Mutations in a minibinder designed against RsfS

The target is the ribosomal silencing factor RsfS from Chloroflexota.

Target sequence: MVHGLINSLEEKKAEDVVLLDLKDIAIFTDYFIICSGTSNRMLNSLVRSVRETAKKKFNIIGKKEGEPQDGWITLDYGDVVVHIFSPKNRAYYQLEKLWEKGRLLLKLK

Starting design, a 68-residue minibinder: SRLEGIREAAKAILGWAEKFAEDHPGAREEADELIRRLRELIENPDDSPDRIASIYRAVMRLFIRDSQ

The predicted pose of the binder on its target:
Amino acid sequence: MVHGLINSLEEKKAEDVVLLDLKDIAIFTDYFIICSGTSNRMLNSLVRSVRETAKKKFNIIGKKEGEPQDGWITLDYGDVVVHIFSPKNRAYYQLEKLWEKGRLLLKLK
Amino acid sequence: SRLEGIREAAKAILGWAEKFAEDHPGAREEADELIRRLRELIENPDDSPDRIASIYRAVMRLFIRDSQ
């Protein structure tokens, strides 16, 4: 499922895609997928692409938090959480640093 | 250990929430309640991931709501 969701983000030109493996740090999920979109329209496109792929290919409906105007949207699929940020909020929250003890599996530009 | 991993995760989230509370005075009361829950979890870790997950999600919801 993780690679399918990353592919959907890449198809919509998501920026700075990161995959973190969190299984060894005893938190409540196995993976974070983190990416950026530079406009509210792009953020919305990324959200829709991930949700469509999750539903159509993997038959799963996650929980969504946030809207493009918030600059941070989460799509929670249980074992995988997708974080879609504006660049400003990604730099402020530093989610990757918060979970730096996780294993970096992938880093795309 | 699982309990030590939960403590370390709770410590990380605590530092994150404390920074947010300093930067967002309007959210201070809500942030302080989540900070208190995180300190309790650090003092008496629970090996159930549901408790830390609930707190983390509440922290994220607060951040998303007040980040605009």
């Amino acid at each position: 499922m993780v690679h399918g969701l990353i592919n959907s983000l890449e198809e919509k030109k998501a920026e700075d895609v990161v995959l973190l493996d969190l299984k060894d740090i005893a938190i409540f999920t196995d993976y974070f997928i983190i990416c950026s979109g530079t406009s509210n329209r792009m953020l919305n496109s990324l959200v829709r692409s991930v949700r469509e792929t999750a539903k159509k290919k993997f038959n799963i409906i996650g929980k969504k938090e946030g809207e493009p105007q918030d600059g941070w949207i989460t799509l929670d699929y249980g074992d995988v959480v997708v974080h879609i940020f504006s660049p400003k909020n990604r730099a402020y929250y530093q989610l990757e640093k918060l979970w730096e003890k996780g294993r970096l599996l992938l880093k795309l530009k | 250990s699982r309990l030590e991993g939960i403590r370390e995760a709770a410590k990380a989230i605590l530092g994150w929430a404390e920074k947010f509370a300093e930067d967002h005075p309007g959210a201070r009361e809500e942030a302080d309640e989540l900070i208190r829950r995180l300190r309790e979890l650090i003092e008496n870790p629970d090996d159930s991931p549901d408790r830390i997950a609930s707190i983390y999600r509440a922290v994220m919801r607060l951040f998303i709501r007040d980040s605009q």

All structures and outcomes described here are computed predictions, and none has been tested experimentally.

Round 1 combines three binder mutations, I to L at position 13, I to T at position 64 and Q to V at position 68, which are predicted to reduce affinity sharply relative to the starting design, the first baseline. Originally, I13 rests against the target's W99, I64 against its D70 and W72, and Q68 against its D70. The mutant cannot be placed reliably on the target. A smaller, polar threonine may cover W72 poorly, but no single mutation can be blamed.

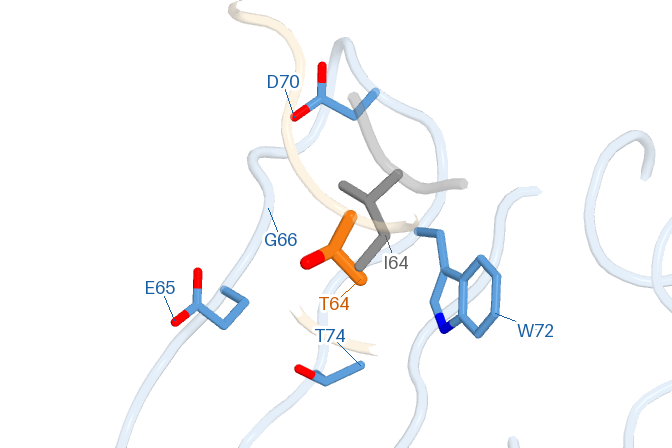
I to T at position 64 near target E65, D70 and W72, with the old side chain gray, the new one orange and target residues blue. The close-ups each come from a single predicted structure, whose polar contacts are dashed; the discussion ignores those that don't recur across predictions.

In round 2, I to W at position 52 greatly destabilizes the modelled complex. I52, in the binder's third helix, has no consistent target contact, and the mutant has no well-defined binding mode. The contacts offer no explanation, though tryptophan may simply be too large here.

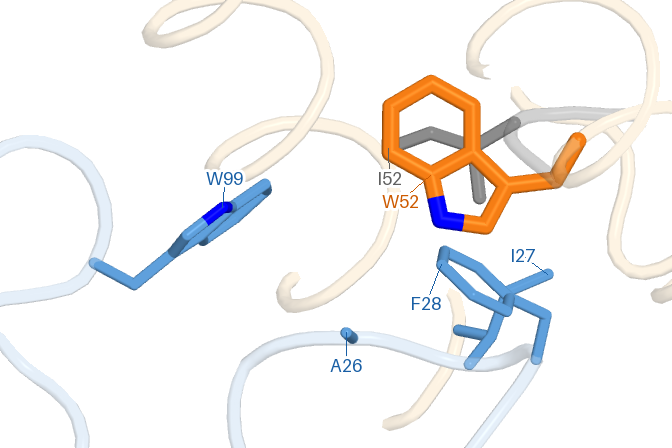
I to W at position 52, with target I27, F28 and W99.

Carrying A to F at position 53 in round 3, the binder is predicted to bind worse than the baseline. Both side chains meet F28, in a target loop. The ring finds no additional partner and may crowd a space that alanine already fits.

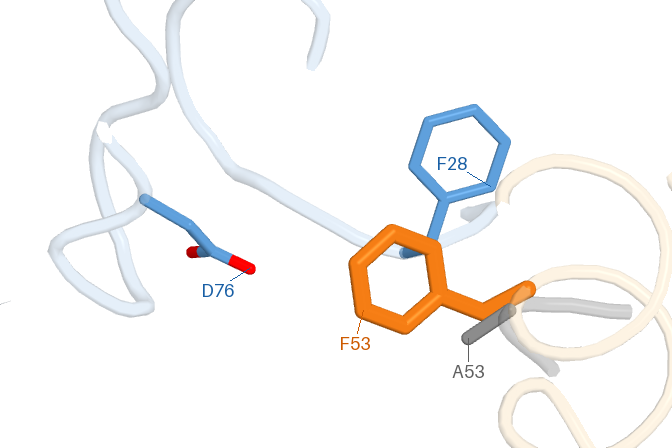
A to F at position 53, with target F28 and D76.

Round 4 concerns F to M at position 63, and predicted binding improves. Like phenylalanine, methionine lies against the target's W72 and Y93, and the backbone hydrogen bond to Y93 persists. Since the partners are unchanged, a flexible, sulfur-containing chain may just fit these aromatic residues better than a rigid ring. This variant becomes the baseline.

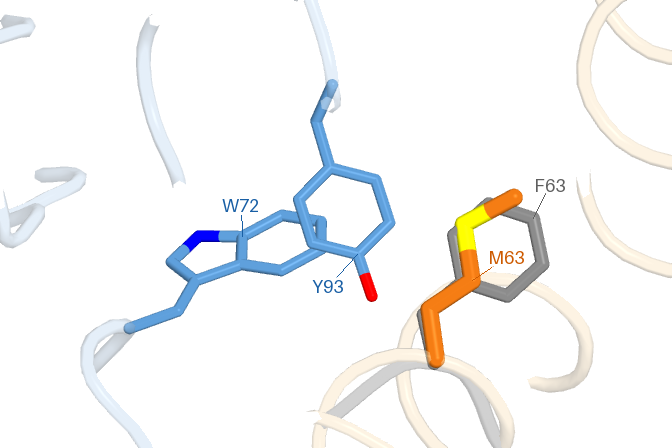
F to M at position 63, with target W72 and Y93.

Bearing G in place of A at position 53, the round 5 binder has essentially unchanged predicted strength. Glycine only grazes the target's F28, while binder I52 picks up contact with the target's I27, perhaps in compensation. The baseline keeps alanine.

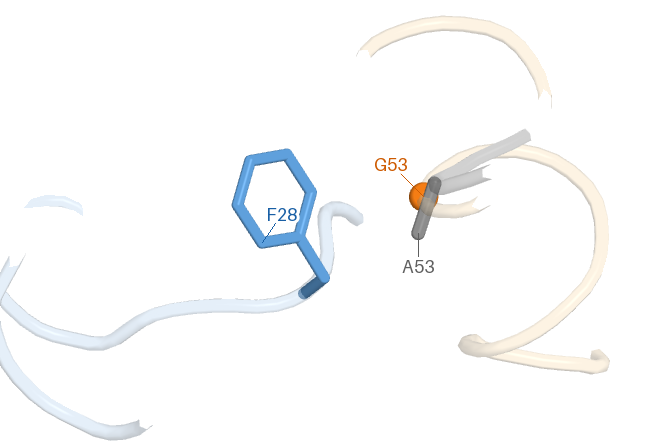
A to G at position 53, with target F28.

With I to L at position 64 in round 6, one would expect weaker binding than the baseline. Isoleucine reaches the target's D70 and W72, whereas leucine retains only W72, and binder A9 also loses the target's W99. The two side chains are equal in size and similarly hydrophobic, so shape probably matters here. I64 stays.

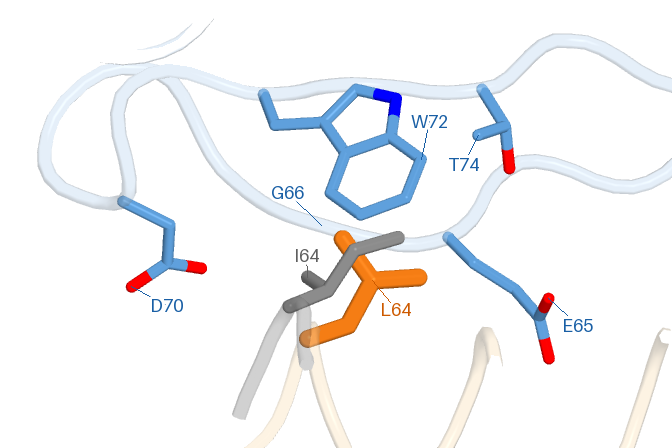
I to L at position 64, with target E65, D70 and W72.

Round 7 introduces G to I at position 5, A to D at position 12 and K to R at position 19, together predicted to enhance affinity. All lie in the first helix, where the old residues only skim the target. I5 now sits against the target's loop residues I25 and I27, D12 forms a salt bridge with its K101, and R19 makes no lasting contact. Binder I6 and P49 also gain target I27, and I52 gains target F28, while A9 and D23 lose nonpolar contact with target W99 and Y92, respectively. Hydrophobic burial and charge pairing are both plausible contributors, but their shares cannot be separated. All three mutations enter the baseline.

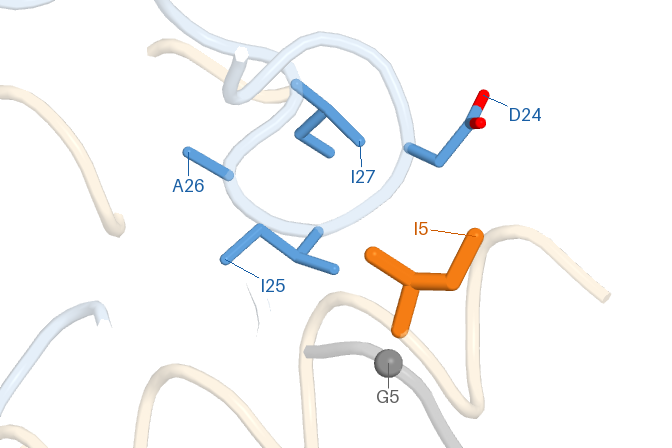
G to I at position 5, with target D24, I25, A26 and I27.

In round 8, D to I at position 12, A to V at position 53 and R to T at position 61 strongly destabilize the predicted complex. I12 trades the salt bridge with target K101 for contact with L98 and W99. T61 makes a hydrogen bond to target E65 in place of arginine's salt bridge, and V53 still meets target F28. Binder P49 and I52 lose F28, and W16 touches target Y93 but no longer hydrogen-bonds to its backbone. The lost charge pairs may outweigh the new nonpolar contacts, although no mutation is isolated.

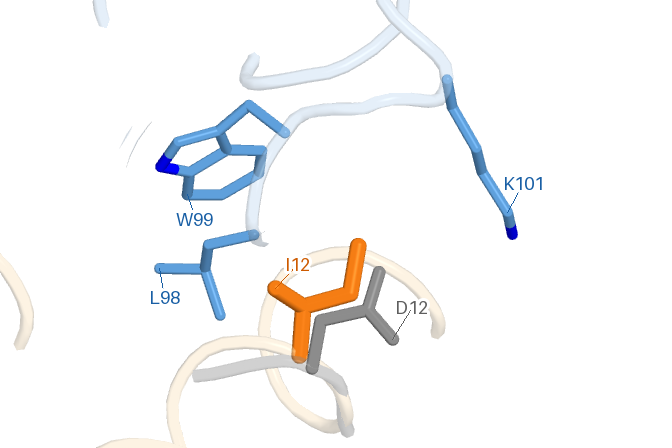
D to I at position 12, with target L98, W99 and K101.

Carrying E to I at position 8, the round 9 binder is expected to bind much like the baseline. E8 by now only brushes the target's K101, and isoleucine leans against that lysine. With D12 pairing with K101, the glutamate seems dispensable, but the mutation is not retained.

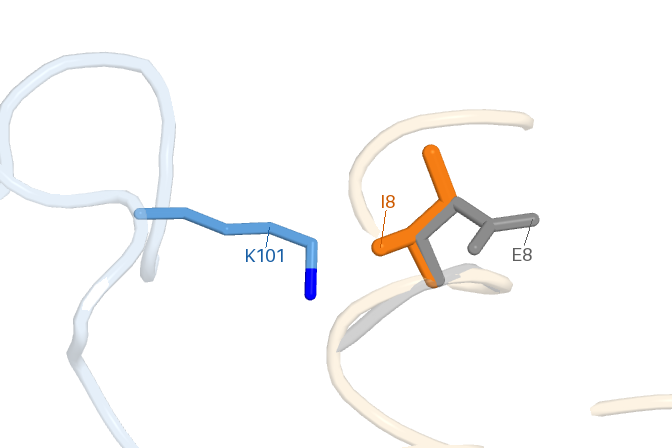
E to I at position 8, with target K101.

Round 10 examines A to E at position 53, and predicted binding holds. Glutamate contacts the target's F28, as alanine does. Its flexible chain may let the charge point toward solvent, which would explain why it is tolerated where phenylalanine is not. The baseline is unchanged.

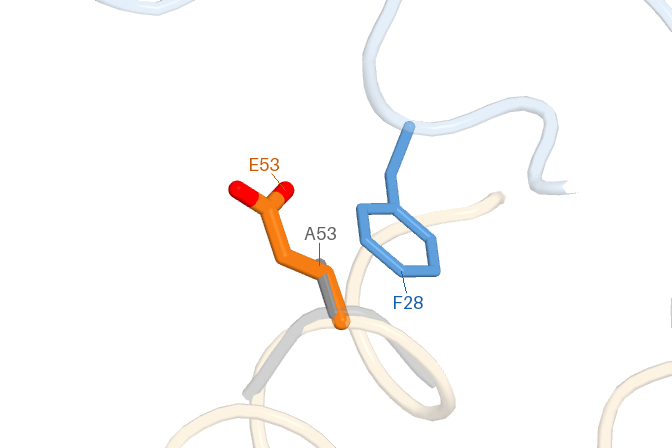
A to E at position 53, with target F28.

With R to K at position 57 in round 11, the binder shows about the same computed binding strength. R57 makes only marginal contact with the target's D76 in this baseline, whereas lysine forms a salt bridge with it. Such a pair may add little when either residue supplies a nearby positive charge. R57 stays.

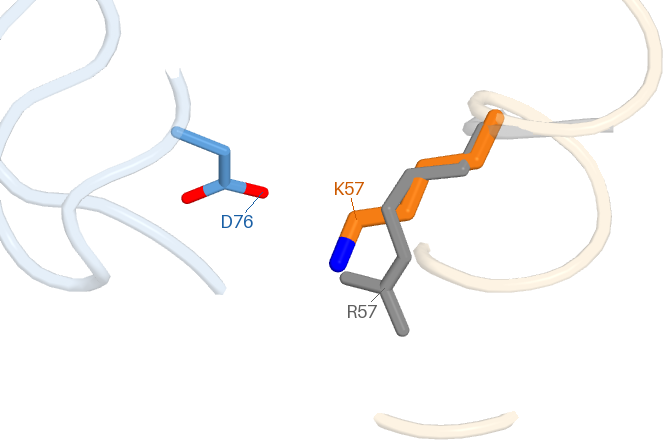
R to K at position 57, with target D76.

Round 12 brings E to K at position 8, A to F at position 9 and I to A at position 52, a variant expected to bind far more weakly. K8 places a positive charge beside the target's K101. F9 reaches the target's A26, F28 and W99, where alanine only skims I25, while A52 gives up F28 and scarcely reaches I27. Binder I5 and P49 lose target I25 and F28, respectively. Repulsion, crowding by the ring and lost hydrophobic coverage could each contribute.

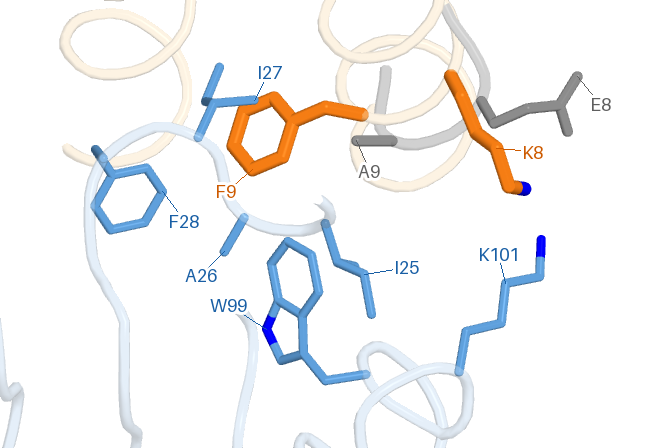
A to F at position 9 and E to K at position 8, with target I25, F28, W99 and K101.

In round 13, D to G at position 12, Y to H at position 56 and S to V at position 67 are predicted to lower affinity. G12 cannot form the salt bridge with target K101. H56 keeps tyrosine's partners, target F28, F32 and W99, but offers them a smaller, more polar ring. V67 stays against target Y93 without serine's hydrogen bond to the D70 backbone. Binder A9 regains target W99, and M60 loses target T74. Any of the three mutations could be responsible.

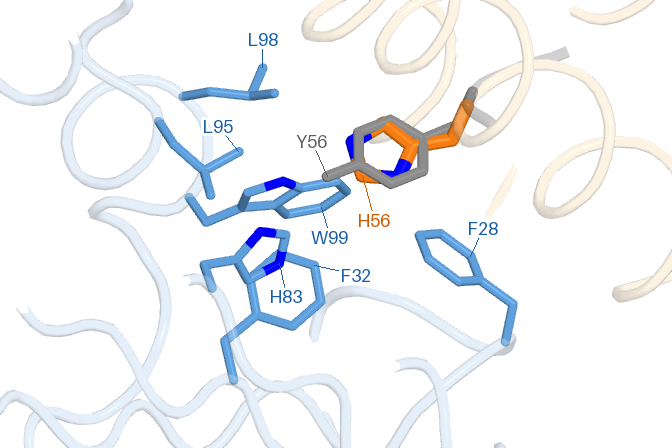
Y to H at position 56, with target F28, F32 and W99.

The round 14 mutation, M to V at position 60, stabilizes the modelled complex. Methionine touches W72 and T74 on a target strand. Valine keeps only W72, and binder I64 gains contact with target E65. The shorter side chain may let the third helix settle more closely. V60 joins the baseline.

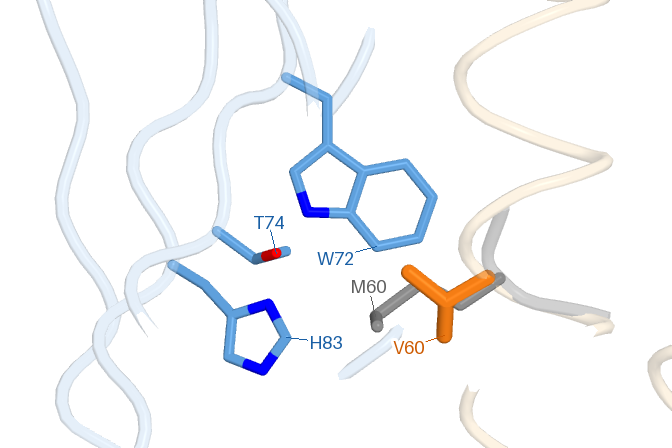
M to V at position 60, with target W72, T74 and H83.

Carrying R to A at position 36 in round 15, the binder is predicted to perform like the baseline. Neither residue, in the second helix, holds a contact with the target. Binder R2 loses target I27 without evident cost. The mutation is not kept.

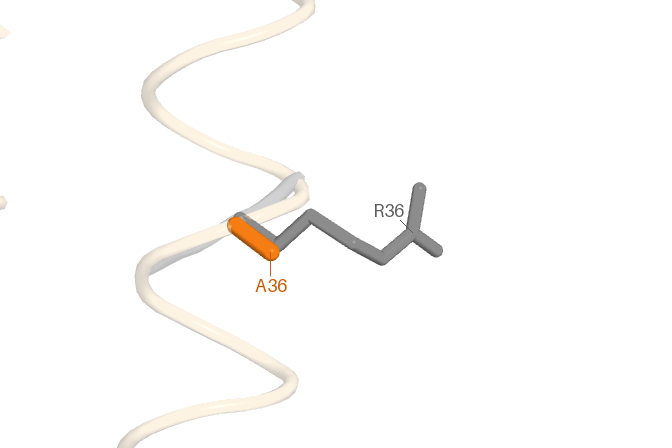
R to A at position 36, with no target residue close enough to be drawn.

Round 16 concerns R to K at position 2, and computed binding is maintained. Both residues lie against the target's I27, presumably through their aliphatic stems. R2 stays.

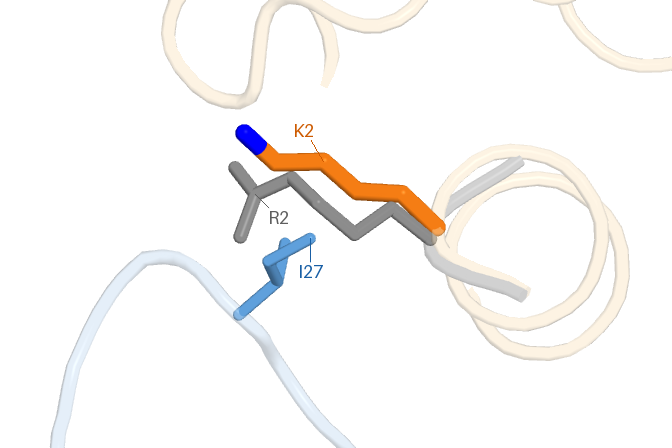
R to K at position 2, with target I27.

The best design overall comes from round 14 and carries I5, D12, R19, V60 and M63. It is predicted to bind far better than the starting design, with a confidently modelled interface.

Final sequence: SRLEIIREAAKDILGWAERFAEDHPGAREEADELIRRLRELIENPDDSPDRIASIYRAVVRLMIRDSQ

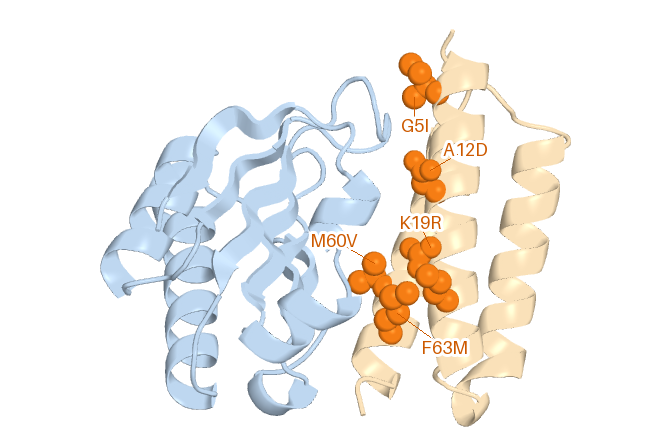
The final complex, with the target pale blue, the binder pale orange and side chains that differ from the start as orange spheres.

Against RsfS, the predictions favor well-fitted hydrophobic side chains on the binder's first and third helices. I5, I6, P49 and I52 cover the target loop containing I25, I27 and F28. I13, W16, F20 and Y56 meet the surface formed by target F32, Y93, L95, L98 and W99, although none is varied alone. Around target W72, the clearest preferences are valine over methionine at binder position 60, methionine over phenylalanine at 63 and isoleucine over leucine at 64.

The favored design also pairs an acid at position 12 with target K101 and a base at 61 with target E65, and S67 hydrogen-bonds to the target's D70 backbone. Variants lacking these fare worse, but always carry other mutations. Positions 2 and 57 accept arginine or lysine, position 8 accepts isoleucine, position 36 accepts alanine, and position 53 tolerates alanine, glycine or glutamate. The predictions argue against large aromatic residues at 52 and 53 and, less certainly, against a bulky ring at 9 or a positive charge at 8 beside the target's K101.